The target is a cysteine-rich CPCC domain-containing protein from Streptomyces.

Target sequence: MSDSYPCPCCGHRVLSAMPSSYEICPVCFWEDDGAQFRWPTMSGGANKVSLIEAQRNYQDFGACDEHGRRYVRPPAEDEPLDPAWRPIDLTRDSFEDWAAEDRAPWPDDHSVLCWWLPTFWRRDHP

Starting nanobody, numbered sequentially along the chain: QVQLQESGGGLVQAGGSLRLSCAASEHTRSIDQMGWFRQAPGKEREFVAAINKDGSSTYYADSVKGRFTISRDNAKRTQYLQMSSLKPEDTAVYYCAARRFDKPDFEPFFYPYWGQGTQVTVSS

Computed backbone of the complex, before any changes:
């Protein structure tokens, strides 16, 4: 319970560490790649699809991508949807351009990358 | 998860050659690019070379162009780095890396999969 964290793709509390853990979610099959977490529009990395696309896929057919459909399972009773988590909403949430030359330094505190938390570093970013 | 294992490192005289190998484990997802990075003591990990899935694109750091050649054998899930005309400045731990992304942007944080490294030492 106290050591579980939401999967960035599906929001179920299945990860044993803060996002950027590189764990594979058993519910949606998303691999928690730190670069794709920081840059949710980036295709490629541990996953072929971007995080935003994976979130949409999970809602549409229950897995992060088509390949993952054969590996997923429903969340267990002790894997609830985190009540604070929500999918990315690009009308509220701002993300860096992963291709830009002027990328900010990698943050020491990964909670600043979590769009669903008050610590999100681009909250209120124009 | 993809597991990567390097081999072929060692001690070599300046002007000499070494061939590094990196084998990838069987996995459920294809690897789009494999490559090599190196890290000298007190320095950051730097890009050396990369090759895409079918070998049609190869990439080299300026410091190694003309001296190093990357290749791969997909049947063996192995990539190779042929290093020639070695210099003392090439001394480093060499790391194999892989990702499911074939673009010419080689920052280490874009690579989810890494080997444990193999030491290359070039004596003068």
């Amino acid at each position: 319970m106290s050591d579980s964290y939401p999967c960035p793709c599906c929001g179920h509390r299945v990860l044993s560490a803060m996002p950027s853990s590189y764990e594979i979610c058993p519910v949606c099959f998303w691999e928690d790649d730190g670069a794709q977490f920081r840059w949710p529009t980036m295709s490629g990395g541990a996953n072929k699809v971007s995080l935003i696309e994976a979130q949409r896929n999970y809602q549409d057919f229950g897995a992060c991508d088509e390949h993952g459909r054969r590996y997923v399972r429903p969340p267990a009773e002790d894997e609830p949807l985190d009540p604070a988590w929500r999918p990315i909403d690009l009308t509220r949430d701002s993300f860096e351009d992963w291709a830009a030359e002027d990328r900010a330094p990698w943050p020491d505190d990964h909670s600043v990358l979590c769009w669903w938390l008050p610590t999100f570093w681009r909250r209120d970013h124009p | 998860q993809v597991q990567l294992q390097e081999s072929g490192g060692g001690l070599v005289q300046a002007g000499g050659s070494l061939r590094l190998s990196c084998a990838a484990s069987e996995h459920t997802r294809s690897i789009d690019q494999m490559g090599w990075f190196r890290q000298a003591p007190g320095k950051e990990r730097e890009f050396v070379a990369a090759i895409n899935k079918d070998g049609s694109s190869t990439y080299y750091a300026d410091s190694v162009k003309g001296r190093f050649t990357i290749s791969r054998d997909n049947a063996k899930r192995t990539q190779y780095l042929q290093m020639s005309s070695l210099k003392p400045e090439d001394t480093a731990v060499y790391y194999c890396a892989a990702r499911r992304f074939d673009k010419p942007d080689f920052e280490p944080f874009f690579y989810p999969y890494w080997g444990q490294g193999t030491q290359v030492t070039v004596s003068s």

All structures and binding outcomes here are model predictions, not experimental findings.

## Round 1: CDR3

The nanobody received P112->E and Y113->L. P112 had rested against target Y22, G45 and A46, while Y113 had hydrogen-bonded to target E31 and touched A46. The variant ranked far worse than the start. No reliable binding pose emerged, but placing a carboxylate near E31 while removing its hydrogen-bond partner may have been costly.

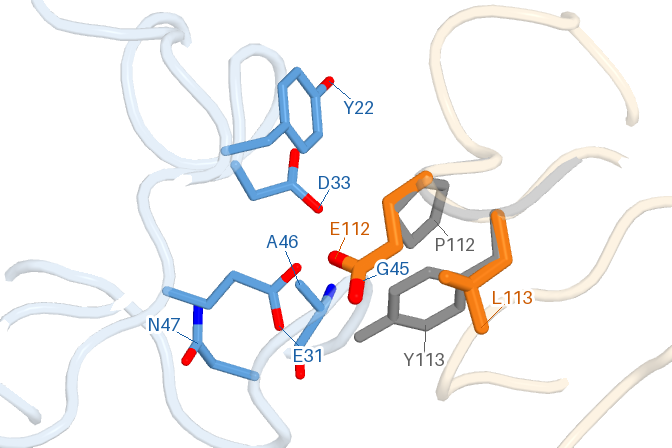
P112->E and Y113->L, overlaid on the earlier pose near target Y22, E31 and A46, with old side chains gray, new ones orange and target residues blue. Throughout, dashed lines are the polar contacts of just the one model drawn; the text counts only contacts that most of the models share.

## Round 2: CDR1 and CDR3

This round combined S30->T, D105->E and F109->R. S30 had grazed target K48, D105 had formed a salt bridge with target R103, and F109 had lain against target W39, R103 and W106. The design came out behind in the prediction. T30 changed little, E105 lost the bridge, and R109 brought its positive charge close to R103. Poorer electrostatics around that target arginine was a plausible cause.

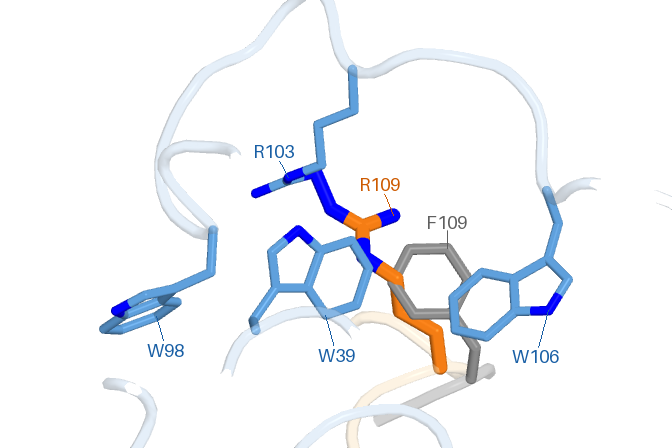
F109->R beside target W39, R103 and W106.

## Round 3: CDR1

R29->Y was tested alone. The arginine had hydrogen-bonded to the backbone of target F29 and A46, leaned on the F29 side chain and paired with target D65. The substitution ranked better and was kept in the best design so far. The tyrosine nestled against target F29, D65 and H67 and hydrogen-bonded to D65. Its ring probably suited these aromatic neighbors while still offering a polar tip.

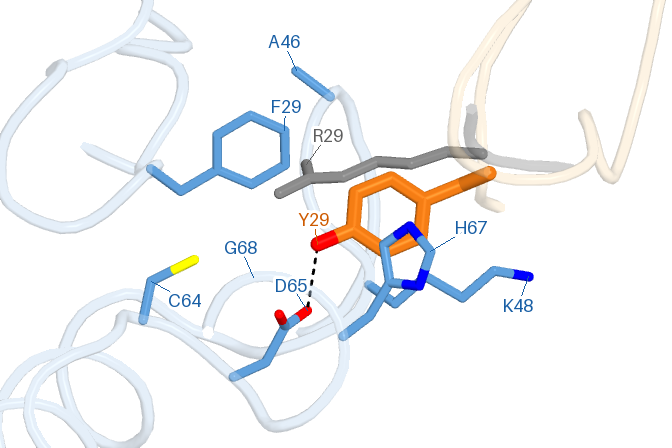
R29->Y among target F29, D65 and H67.

## Round 4: CDR1

Next came T28->S, Y29->F and D32->K. T28 had touched target H67 and bonded to it through the backbone, Y29 had held its new site, and D32 had paired with target K48. The calculation strongly disfavored the set. No dependable pose was found, though turning an acid into a lysine beside K48 could have replaced attraction with repulsion.

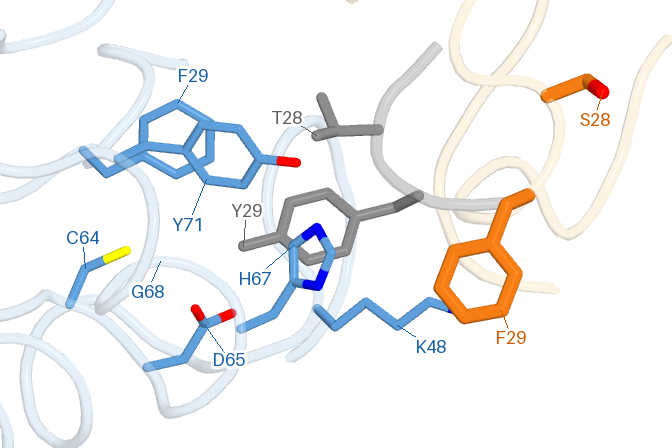
Y29->F and T28->S, overlaid on the earlier pose near target F29, D65 and H67.

## Round 5: CDR1 and CDR3

The substitutions were Y29->P, R100->L and F109->L. Y29 had contacted target F29, D65 and H67, and F109 the patch of target W39, R103 and W106. R100 had hydrogen-bonded to the backbone of target G45 and A46 and lain along K48. The variant ranked far worse. P29 made no lasting contact, L109 only brushed target A35 and W39, and L100 bonded to target G44 instead. Weakening separate parts of the interface at once probably added up.

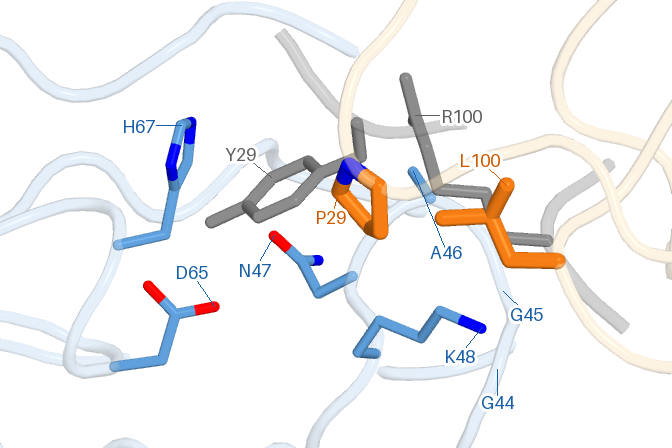
R100->L and Y29->P with target G44, G45, K48, D65 and H67.

## Round 6: CDR3

F101->N, F110->W and P112->W were made together. F101 had touched target G44 and W98, F110 had sat among target W39, M42, W98 and R103, and P112 had lain against the target's G45–A46 loop. The result came out far behind in the prediction. The model could not settle on a pose, perhaps because the bulky tryptophans did not fit.

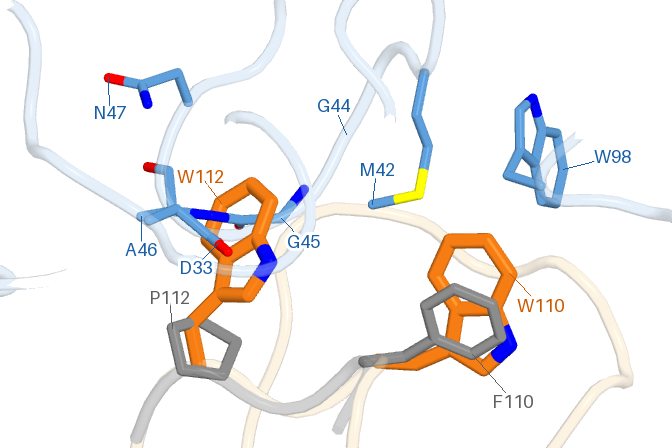
F110->W and P112->W, overlaid on the earlier pose near target M42, G45, A46 and W98.

## Round 7: CDR1 and CDR3

This variant carried Y29->W, E107->S and Y113->H. Y29 and Y113 had hydrogen-bonded to target D65 and E31, respectively, while E107 had only skimmed target R103. It ranked far worse. Without a trustworthy pose, the loss could not be traced to any one substitution.

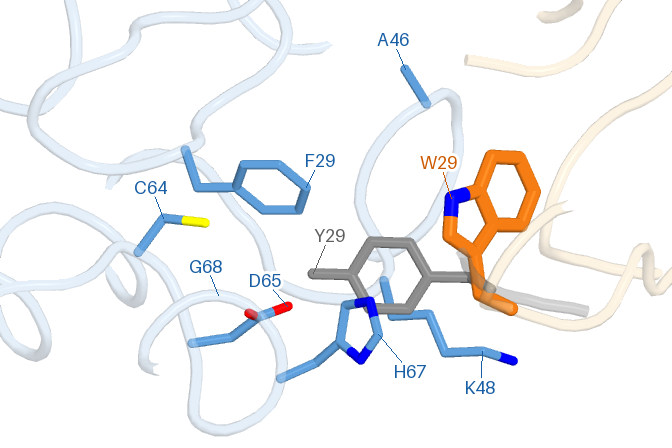
Y29->W near target F29, D65 and H67.

## Round 8: CDR1 and CDR3

Y29->L, R100->G and F109->M replaced residues that had contacted the target's H67 region, G45 loop and W39 patch, respectively. The calculation disfavored them by a wide margin. M109 still reached target W39 and W106, but L29 merely grazed target A46, and the backbone bond of G100 moved to target G44. Binder D32 also lost its bridge to K48. A thinner interface overall was the likely cost.

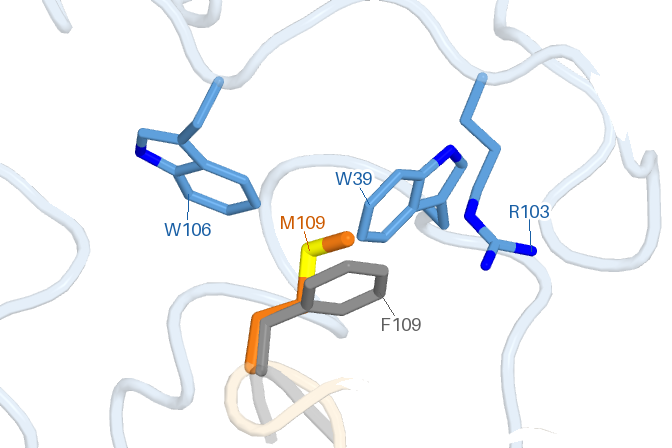
F109->M with target W39, R103 and W106.

## Round 9: CDR3

F109->Y and F110->Y each added a hydroxyl to a ring that had touched target W39 and R103. The pair ranked far worse. No convincing pose resulted. A hydroxyl needs room and a hydrogen-bond partner, which this largely hydrophobic patch may not have offered.

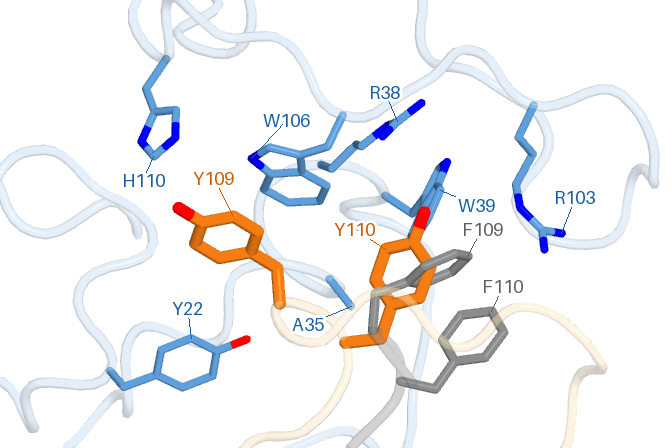
F110->Y and F109->Y near target A35, W39, R103 and W106.

## Round 10: CDR1 and CDR3

Here S30->A joined F109->L and F110->Y. S30 had lightly touched target K48, while the phenylalanines had together covered target W39, M42, W98, R103 and W106. The prediction put the variant far behind. A30 had no stable contact, L109 retained only W39, and Y110 only M42 and W98. Binder D105 also lost its bridge to R103, suggesting a looser grip on this whole patch.

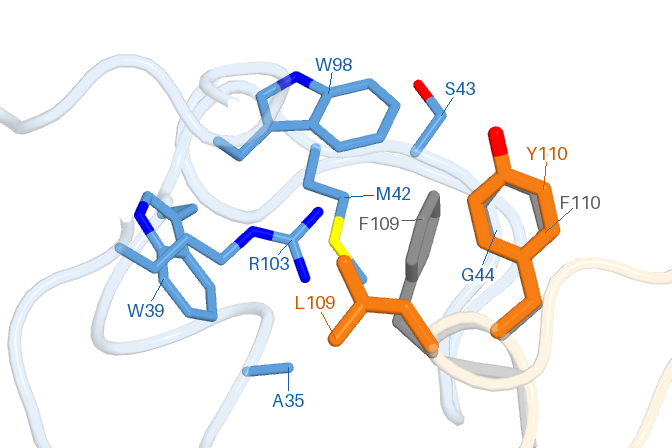
F110->Y and F109->L near target W39, M42, W98 and R103, with the old binder overlaid on the new pose.

## Round 11: CDR1 and CDR3

The substitutions were Y29->F, R100->L and Y113->R. Y29 had bonded to target D65, R100 to the backbone of target G45 and A46, and Y113 to target E31. The variant ranked about the same and was not adopted. The new phenylalanine made no steady contact and L100 shifted to target G44, but R113 formed a salt bridge with E31. That bridge may have offset the losses, which included binder D32's pairing with K48.

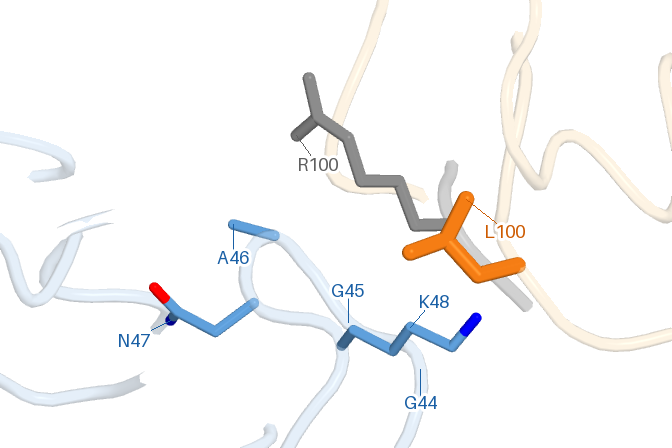
R100->L beside target G44, G45 and K48.

## Round 12: CDR3

R100->Q and P112->Y changed residues that had both contacted target G45 and A46. The calculation strongly disfavored the combination. The pose was again uncertain. As in round 6, a large ring may have crowded the space that the compact proline had filled.

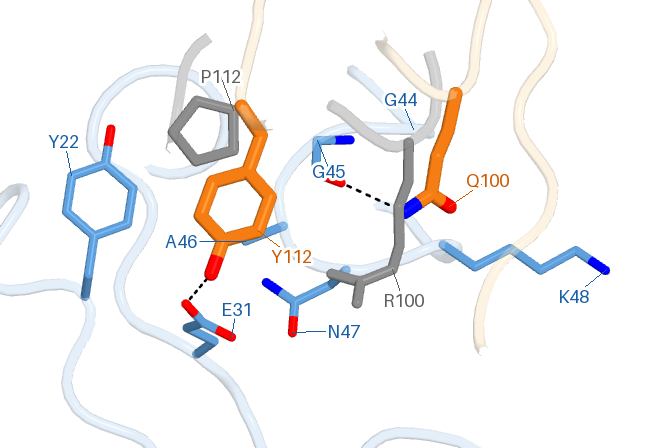
P112->Y and R100->Q near target Y22, G45, A46 and K48.

## Round 13: CDR1 and CDR3

This round tried T28->I, Y29->R and R100->H. T28 and Y29 had both touched target H67, and R100 had made a backbone-to-backbone bond with target G45. It came out far behind in the prediction. I28 only brushed target I24, R29 bonded to target F29 and N47, and H100 rested on target A46 without the backbone bond. Losing hold of both H67 and G45 may have been responsible.

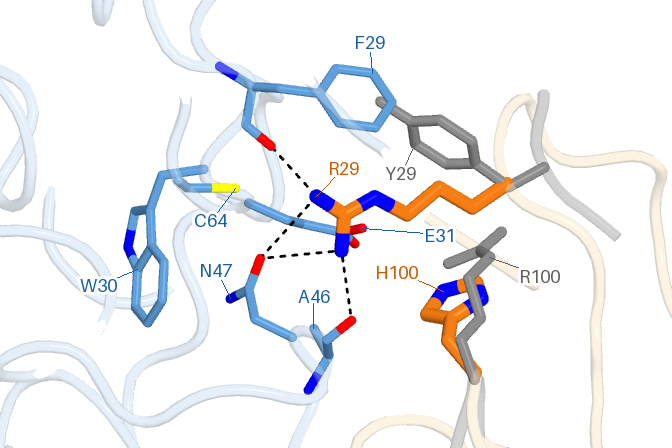
Y29->R and R100->H near target F29, A46 and N47, with the old binder overlaid on the new pose.

## Round 14: CDR1 and CDR2

Y29->R was paired with K53->E. Y29 had contacted target F29, D65 and H67, while K53 had sat near the like charge of target K48. The design ranked worse. E53 found no lasting partner, and R29 bridged to target E31 and bonded to F29, A46 and N47 but missed H67. Consistent with round 3, extra polar contacts apparently did not replace the ring.

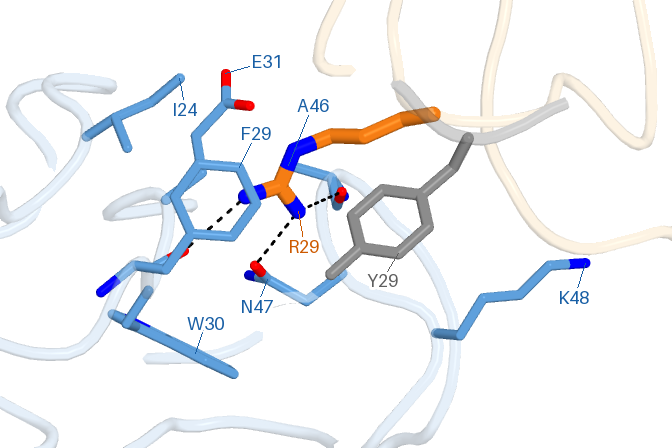
Y29->R among target F29, E31, A46 and N47.

## Round 15: CDR3

P112->L and Y113->K replaced the proline against target Y22, G45 and A46 and the tyrosine bonded to target E31. The variant ranked far worse and yielded no credible pose. Since a positive residue at 113 had been tolerated in round 11, losing the proline was the likelier cause.

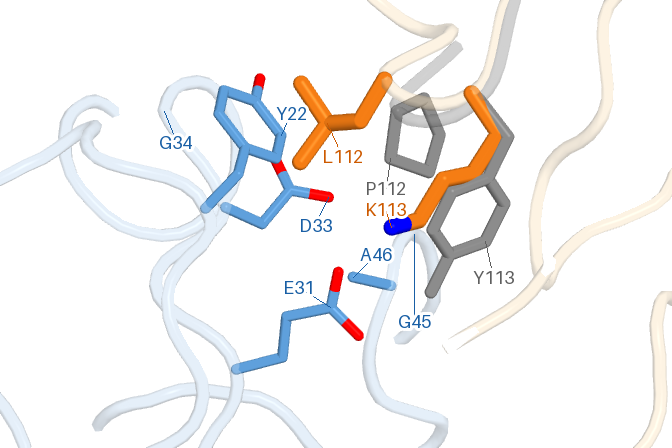
P112->L and Y113->K, overlaid on the earlier pose near target Y22, E31, G45 and A46.

## Round 16: CDR3

F101->G and F109->Q removed rings that had touched target G44 and W98, and target W39, R103 and W106, respectively. The calculation favored the pair, which became part of the best design so far. Q109 stayed against W39 and hydrogen-bonded to W106. G101 made only glancing contact, but binder R99 now lay against G44 and bonded to its backbone. Glycine may have let the loop settle closer while the amide supplied a new bond, though neither substitution was tested alone.

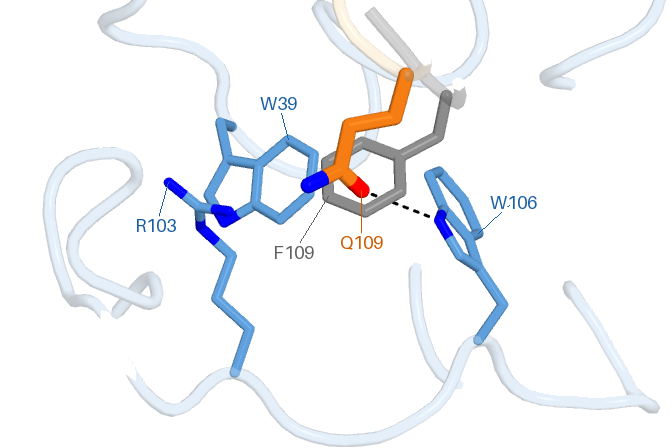
F109->Q beside target W39, R103 and W106.

## Round 17: CDR3

The substitutions were R100->Y, K103->I and D105->I. R100 had bonded to target G45 and A46 and lain against K48. K103 had touched target S43 and W98, and D105 by now only W98. The variant came out ahead in the prediction, and all three were carried forward. Y100 kept the G45 backbone bond and rested on A46, I105 sat against W98, and I103 had no steady contact. Removing a positive charge near K48 and giving W98 a nonpolar neighbor may both have helped, despite CDR1 losing some contacts.

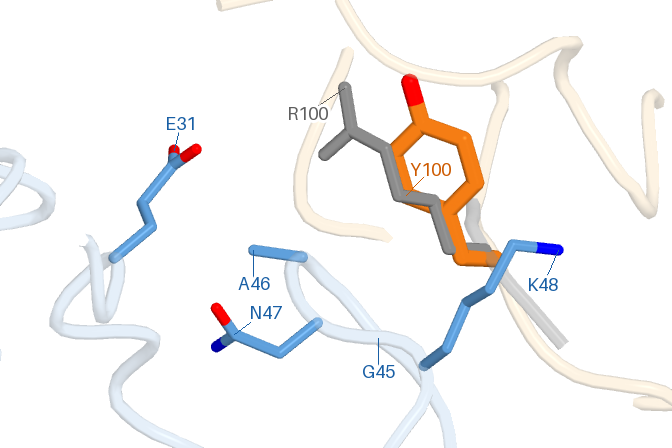
R100->Y near target G45, A46 and K48.

## What the target wants

The best design overall carried R29->Y, R100->Y, F101->G, K103->I, D105->I and F109->Q. It ranked far better than the start, with a confidently predicted interface.

Final sequence: QVQLQESGGGLVQAGGSLRLSCAASEHTYSIDQMGWFRQAPGKEREFVAAINKDGSSTYYADSVKGRFTISRDNAKRTQYLQMSSLKPEDTAVYYCAARYGDIPIFEPQFYPYWGQGTQVTVSS

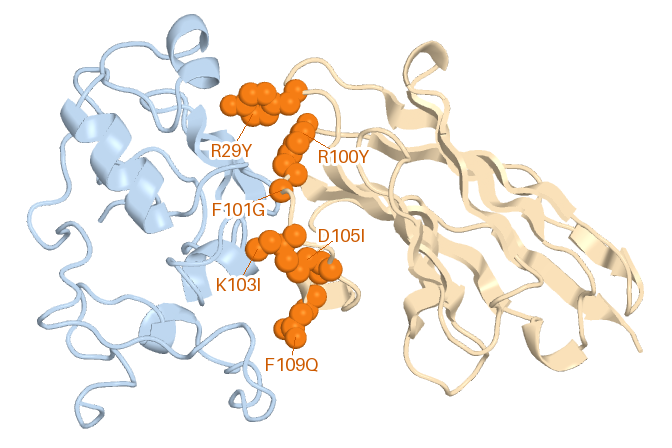
The whole final complex, with the target pale blue, the binder pale orange and side chains that differ from the start as orange spheres.

The predictions favored an interface carried mainly by CDR3. Against the target's G44–A46 loop, the best design used R99, a backbone bond from Y100 and the compact P112, with glycine at 101. The target's tryptophan-rich patch suited a mixture: phenylalanine at 110 against A35, W39, M42 and W98, isoleucine at 105 against W98, and glutamine at 109 bonding to W106.

Target E31 suited a hydrogen-bond donor at 113, with tyrosine retained and arginine tolerated in one combination. Binder acids D32 and E107 paired with target K48 and R103. In CDR1, the calculation preferred tyrosine to arginine at 29, the only substitution tested alone, and its ring remained against target H67.

The predictions argued against replacing P112, enlarging F110, or introducing positive charge at 32 or 109, beside target K48 and R103. Each of those changes came with others, so these cautions remain inferences.